Reading the interface of a minibinder for a mercury transport protein

The surface this binder covers is mostly helical: a patch of aromatic and aliphatic side chains, dotted with serines and edged by glutamates and loops. It belongs to the periplasmic component of a mercuric transport protein from Paracoccaceae. All structures and binding outcomes here are computed predictions, and none has been measured.

Target sequence: MAASPLVAAEQKVTFSVPGMYCASCPFIVESAMGSVDGVLSVEADSESRTAKVVFDDEITSVESIAQASAEAGYEAEILMSGS

Starting binder, 69 residues: SEKKFDKEEYKKEVKKVIKFLRENGLEDYAEDFKEAAEKAEKNNPELALKIVKNFPKIIKKEVKKKKKG

The predicted pose of the binder on its target:
């Protein structure tokens, strides 16, 4: 088995963030998730109440990103990952 | 490194963001931000400082769109 643990590790995840019911909410979520080292981009949308995150899974994890959002008051649950 | 969480620095940074939002007619945003900053400080002060410092970069684009539109 020719494993290469240093291969590019960009992953995508979509979170459900049900607390994003206000106009300012997506910007707060973007700041919280984007403050995690290894997060490359965050797109939060209050209409769908989702946050789409691109991250380096060698540096951080979906759990760490969700935790950061929750610590700012915005619980996040995984909807989709890997696509 | 030696950097510790500085509560006075955090309070100053939060106040700057709140003042900016209020001065631009975004009182609702300021109240929401204040609540999030307080929760983040309680839960993880180091992350809270990062959130507060990162937020202006994100929100300034939104403020400029509202003023131009």
């Amino acid at each position: 088995m020719a494993a290469s643990p240093l291969v590019a590790a960009e992953q995508k995840v979509t979170f459900s963030v049900p607390g994003m019911y206000c106009a300012s909410c997506p910007f707060i979520v973007e700041s919280a998730m984007g403050s995690v080292d290894g997060v490359l981009s965050v797109e939060a949308d209050s209409e769908s109440r989702t946050a789409k995150v691109v991250f380096d899974d060698e540096i951080t994890s979906v759990e760490s990103i969700a935790q950061a959002s929750a610590e700012a008051g915005y619980e996040a649950e995984i909807l989709m990952s890997g696509s | 490194s030696e950097k510790k969480f500085d509560k006075e620095e955090y309070k100053k940074e939060v106040k700057k963001v709140i003042k900016f939002l209020r001065e631009n007619g975004l009182e609702d945003y300021a109240e929401d931000f204040k609540e999030a900053a307080e929760k983040a400080e309680k839960n993880n002060p180091e992350l809270a400082l990062k959130i507060v410092k990162n937020f202006p970069k994100i929100i300034k684009k939104e403020v400029k769109k509202k003023k131009k539109g």

At the start, the binder's second helix sets Tyr29 against target Ala23, Ser24 and Phe27, Asp32 against Cys22 and Ser24, Ala36 against Ile28, and Ala40 and Asn43 beside Glu71. Its third helix lays Ile51 on target Ser31 and Ala32 and gathers Phe55, Ile58, Ile59 and Glu62 around Phe27. Each step changes the current lead, meaning the best binder so far.

1. Is the variant with Asn54 to His and Ile58 to Tyr predicted to bind more strongly than the starting design? No, it is about equivalent, so neither change is kept. His54 trades a hydrogen bond to the backbone of target Ser31 for one to Ser35. Tyr58 stays against target Glu30 and Ser31 but leaves Phe27, while binder Lys61 gains a salt bridge to Glu30. The gains and losses may simply cancel.

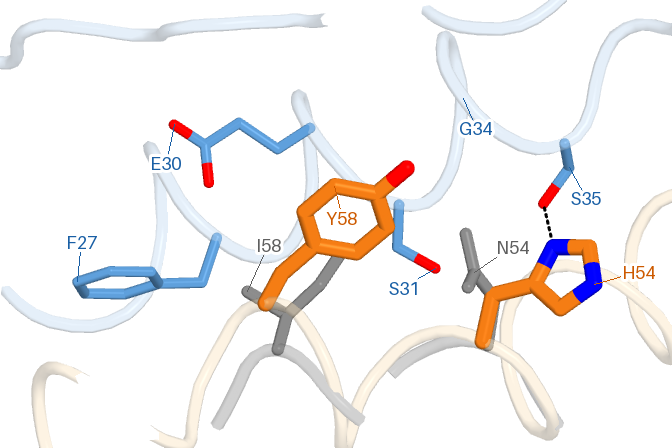
Asn54 to His and Ile58 to Tyr near target Phe27, Glu30, Ser31 and Ser35, with old side chains gray, new ones orange and target residues blue. Dashes in these pictures mark polar contacts in a single prediction; the text counts only contacts that most of the models share.

2. True or false: would Ala40 to Ser with Asn43 to Gln boost predicted affinity? False; it goes down, and the current lead stays. Ser40 keeps alanine's contacts with target Glu71 and Ala72. Gln43 still touches Glu71 but loses the hydrogen bond to its backbone. An extra methylene may carry the amide past its partner, though the serine could share the blame.

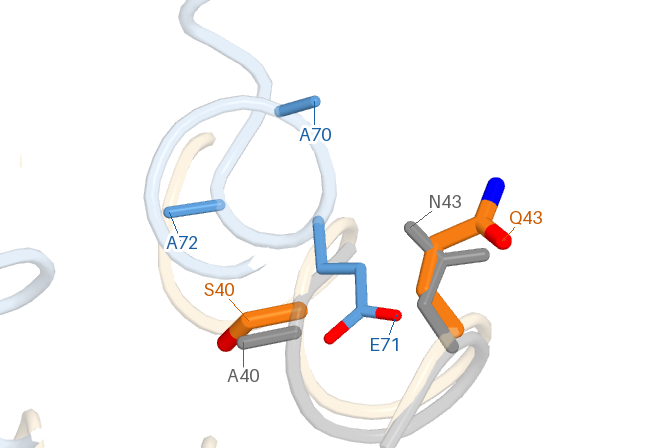
Ala40 to Ser and Asn43 to Gln beside target Ala70, Glu71 and Ala72.

3. Where does Ala40 to Asp with Ile59 to Gln land relative to the current lead? Far below it in predicted binding, with no reliable placement from which to read new contacts. Ala40 normally lies against target Glu71 and Ala72, where aspartate would bring like charges together. Ile59 lies on target Phe27, which a polar amide would probably cover less well. Either change could be responsible.

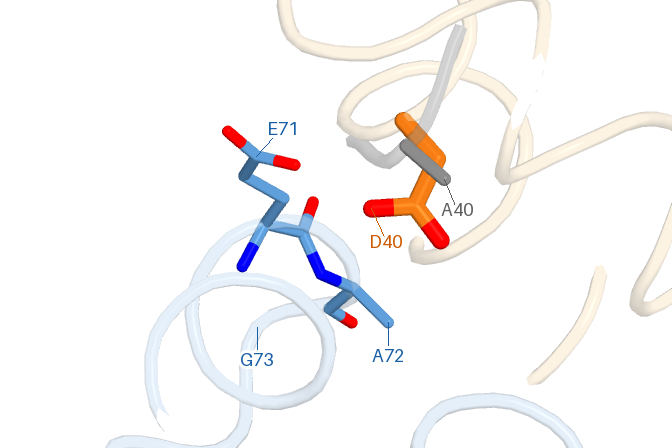
Ala40 to Asp, overlaid on the earlier design's pose, with target Glu71, Ala72 and Gly73.

4. What do Asn54 to Asp and Phe55 to Met do to binding? They are predicted to impair it. Aspartate lacks asparagine's donor group, and the hydrogen bond to the backbone of target Ser31 disappears. Met55 reaches target Phe27 and Ile28 but loses Ser31, perhaps because a flexible chain fills this space less well than a ring. Farther away, binder Asp32 swaps its bond to target Ser24 for one to the Ala23 backbone.

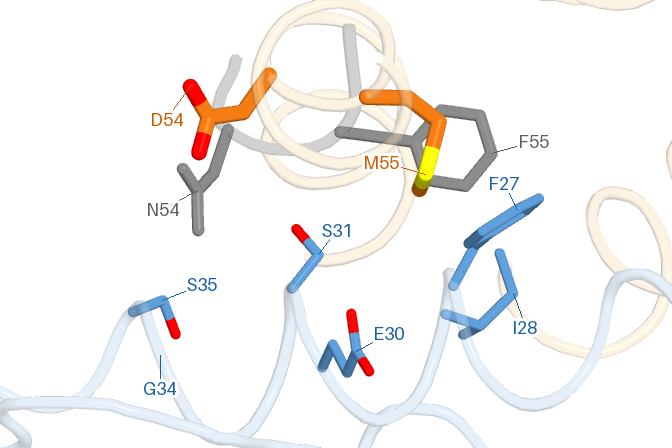
Asn54 to Asp and Phe55 to Met facing target Phe27, Ile28, Ser31 and Ser35.

5. Do Tyr29 to Ile and Ile59 to Trp compromise recognition of the target? Yes, severely in the prediction, and no dependable complex emerges. Both original residues touch target Phe27, and the tyrosine also covers Ala23 and Ser24. Isoleucine may be too short to span that stretch, and tryptophan too bulky for its place, but their effects cannot be separated.

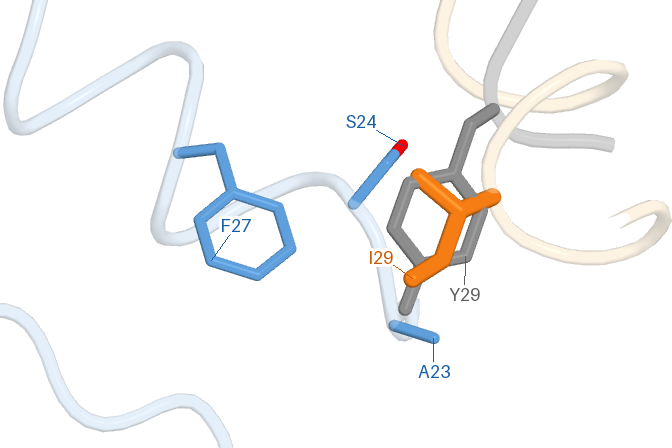
Tyr29 to Ile with target Ala23, Ser24 and Phe27.

6. Is the variant with Asp28 to Thr and Asn43 to Arg a stronger binder than the current lead? No, it is predicted to be weaker. Thr28 grazes target Ala23, where aspartate has no lasting contact. Arg43 lies along target Glu71 and Gly73 without asparagine's bond to the Glu71 backbone, and binder Asp32 loses its bond to target Ser24. Together with step 2, this suggests that asparagine's short reach suits position 43.

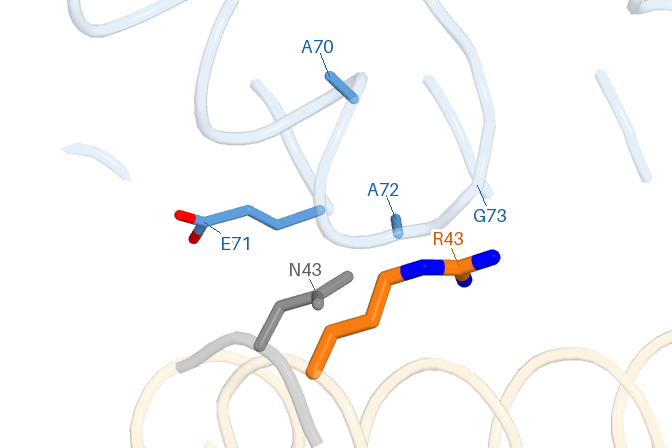
Asn43 to Arg alongside target Glu71, Ala72 and Gly73.

7. True or false: would Asn54 to Leu with Phe55 to Val raise affinity? False; computed affinity falls. Leu54 rests on target Ser35, but its side chain cannot hydrogen bond to Ser31. Val55 keeps target Phe27 while losing Ile28 and Ser31, and binder Ala36 also parts from Ile28. The smaller side chain probably leaves the hydrophobic patch poorly covered.

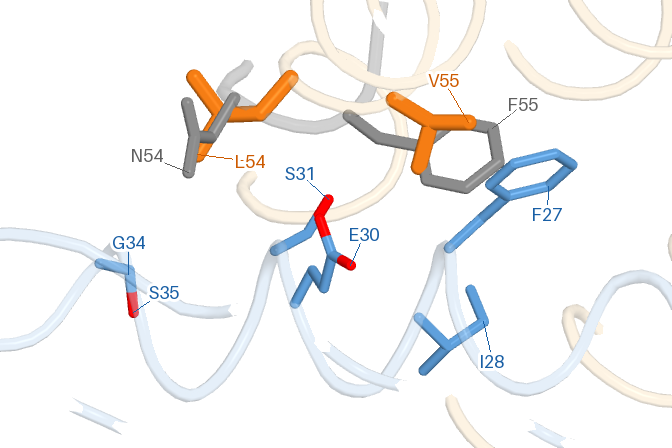
Asn54 to Leu and Phe55 to Val opposite target Phe27, Ile28, Ser31 and Ser35.

8. Where does the prediction place Ile58 to His with Ile59 to Val? On par with the current lead, which remains the starting design. His58 gives up target Phe27 but hydrogen bonds to Glu30, while Val59 still meets the Phe27 ring. Binder Lys50 also gains a salt bridge to target Asp37. Position 58 appears to accept a polar ring, and position 59 a smaller aliphatic group.

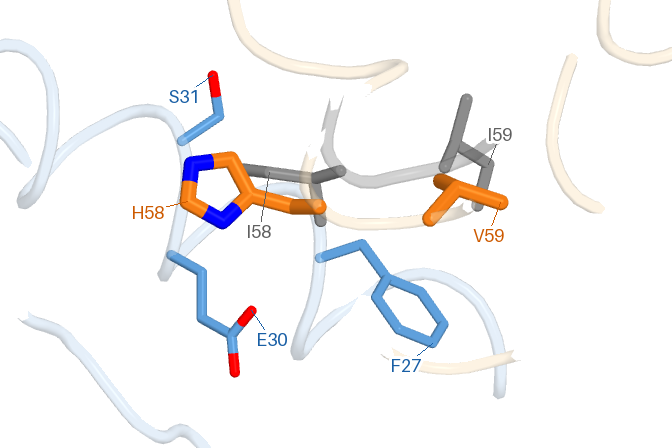
Ile58 to His and Ile59 to Val near target Phe27, Glu30 and Ser31.

9. What do Lys15 to Arg and Lys50 to Arg do to binding? They leave predicted binding about the same and are not kept. Position 15, on the first helix, has no stable contact either way. Lys50 only brushes target Ser35 and Asp37, whereas Arg50 hydrogen bonds to the first and forms a salt bridge with the second. Such polar contacts may barely repay the cost of displacing water.

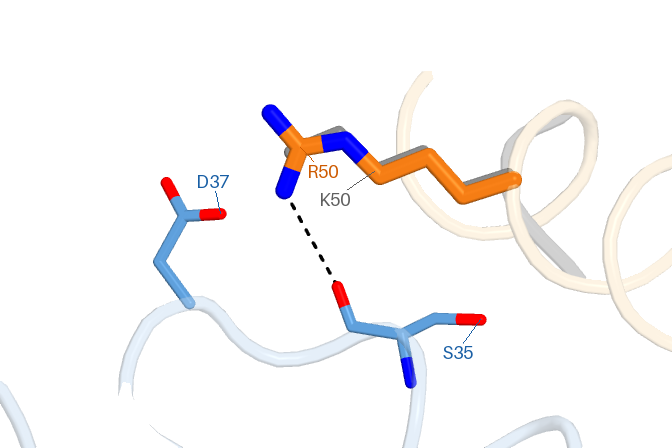
Lys50 to Arg with target Ser35 and Asp37.

10. Do Lys39 to Asn and Phe55 to Arg compromise recognition? Yes, predicted recognition is far poorer, and the binder cannot be placed with confidence. Lys39 only skims target Glu71, Ala72 and Gly73, whereas Phe55 sits on Phe27, Ile28 and Ser31. Putting a charge into that largely nonpolar site seems the likelier cause, although it is not tested alone.

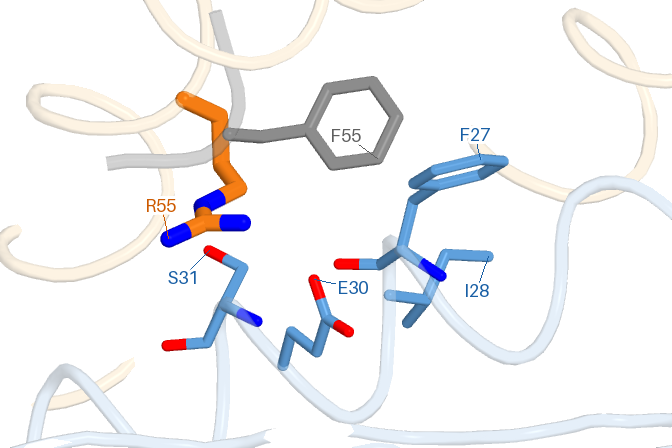
Phe55 to Arg, overlaid on the earlier design's pose, with target Phe27, Ile28 and Ser31.

11. Is the variant with Val17 to Thr and Lys66 to Arg expected to bind more strongly? Yes, and it becomes the current lead. Position 17 has no lasting target contact before or after, while Arg66 now just reaches target Phe27. Elsewhere, binder Lys39 settles against target Ala72, and binder Lys50 pairs with target Asp37. A subtle reseating may help, but that salt bridge also appears in step 8 without a net gain.

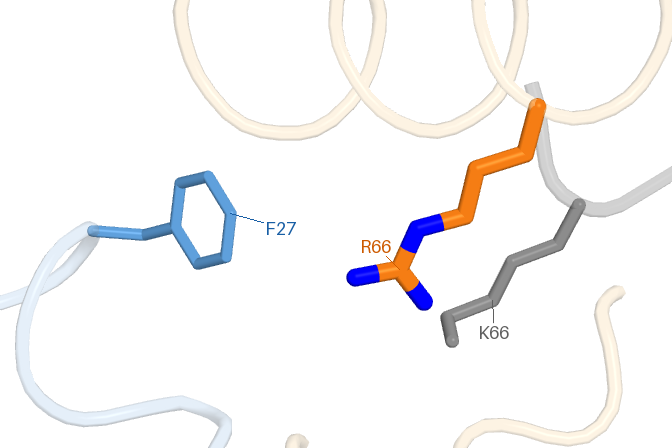
Lys66 to Arg near target Phe27.

12. True or false: would Asp32 to Thr with Ile58 to Gly boost affinity? False; modelled affinity drops, and both are discarded. Thr32 preserves the hydrogen bond to target Ser24 and adds contact with Ile28. Gly58 retains only a trace of isoleucine's hold on target Phe27, and none on Glu30 or Ser31. Glycine also tends to weaken helices, making it the more plausible culprit.

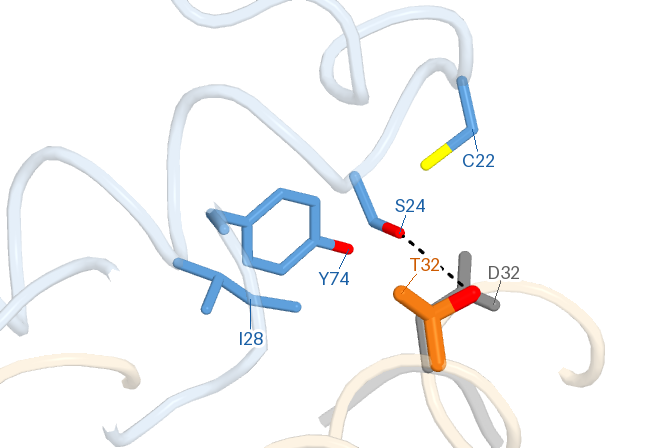
Asp32 to Thr among target Cys22, Ser24, Ile28 and Tyr74.

13. Where does Glu2 to Pro with Gly69 to Gln land relative to the current lead? Above it in predicted binding, so both join the changes from step 11. These positions lie in loops at opposite ends of the binder, and neither holds a contact with the target before or after. The contacts do not explain this gain.

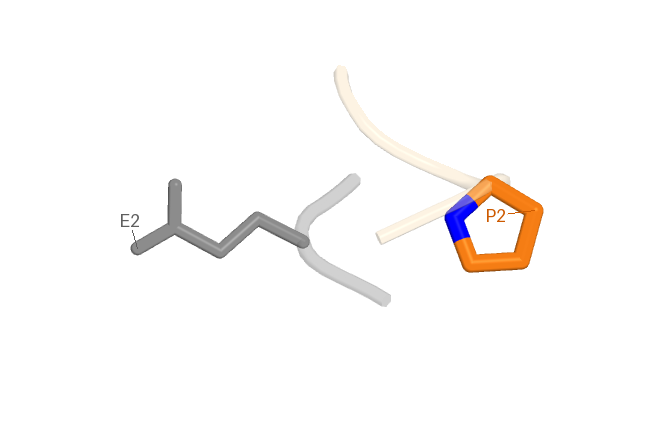
Glu2 to Pro, with the old binder overlaid on the new pose and no target residue close enough to draw.

14. What do Lys4 to Pro and Lys19 to Arg do to binding? Computed binding is essentially unchanged, and the current lead stands. Position 4 is in the opening loop and position 19 in the first helix. Neither engages the target with its old or new side chain, which fits a neutral result.

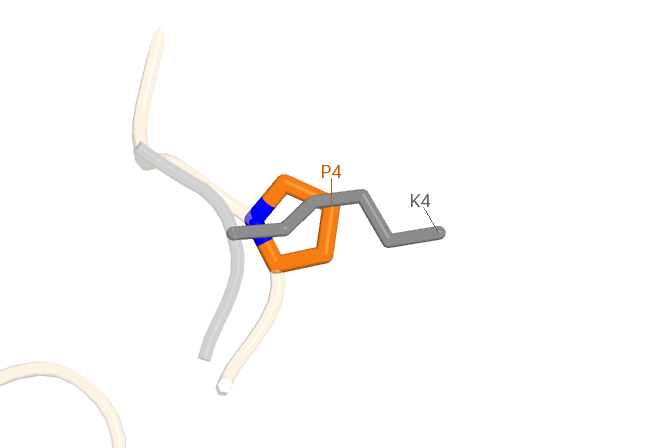
Lys4 to Pro, with no target residue near enough to show.

15. Do Ala36 to Gln and Arg66 to Lys compromise recognition? Yes, the predicted loss is large. Gln36 keeps alanine's contact with target Ile28 and reaches Tyr74, but hydrogen bonds vanish on either side, from binder Asp32 to target Ser24 and from binder Ala40 to target Glu71. The longer side chain may wedge the helix out of position. Returning to Lys66 also removes the light touch on target Phe27, which could contribute.

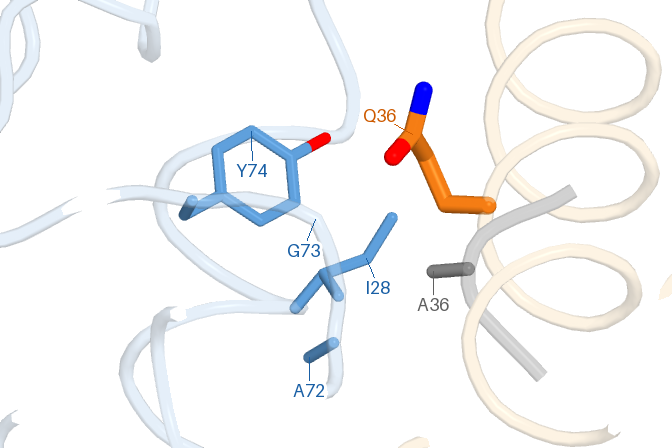
Ala36 to Gln with target Ile28, Ala72, Gly73 and Tyr74.

16. Is the variant with Ala36 to Trp and Asn54 to Thr a stronger binder? No, it is predicted to be far weaker. Trp36 stays on target Ile28 and bonds to the Ala72 backbone, but binder Lys39 and Ala40 lose Ala72, and Ala40 loses its backbone bond to target Glu71. Thr54 no longer hydrogen bonds to target Ser31. As in step 15, bulk at position 36 seems to displace its neighbors, though again it comes with a second change.

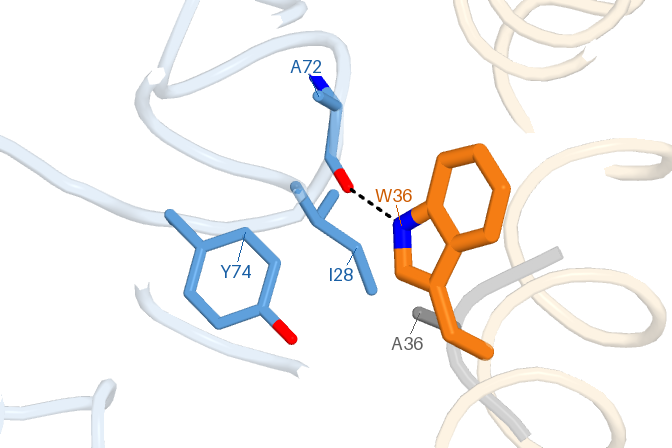
Ala36 to Trp, with the old binder overlaid on the new pose, beside target Ile28, Ala72 and Tyr74.

The best design overall comes from step 13 and carries Glu2 to Pro, Val17 to Thr, Lys66 to Arg and Gly69 to Gln. It is predicted to bind far better than the start, with a confidently modelled interface.

Final sequence: SPKKFDKEEYKKEVKKTIKFLRENGLEDYAEDFKEAAEKAEKNNPELALKIVKNFPKIIKKEVKKRKKQ

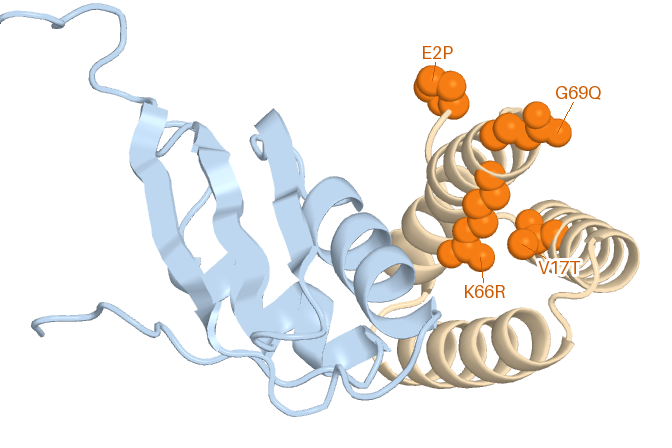
The whole final complex, with the target pale blue, the binder pale orange and side chains that differ from the start as orange spheres.

So what does this target want? With paired changes, lessons about single positions remain inferences. The predictions favor a hydrophobic cover for target Phe27 and Ile28, built from aromatic rings at binder positions 29 and 55 and a modest aliphatic residue at 59. Position 58 accepts isoleucine, histidine or tyrosine, while Ile51, never varied, covers target Ser31 and Ala32. They also favor alanines at 36 and 40, which probably let the second helix sit close, and hydrogen bonds from binder position 32 to target Ser24, from Asn43 to the target's Glu71 backbone, and from position 54 to target Ser31 or Ser35.

The predicted gains come from outside this core and leave it intact. Within it, the predictions favor avoiding bulk at 36, negative charge at 40, longer side chains at 43, loss of the ring at 29 or 55, glycine at 58, and polar or oversized residues at 59.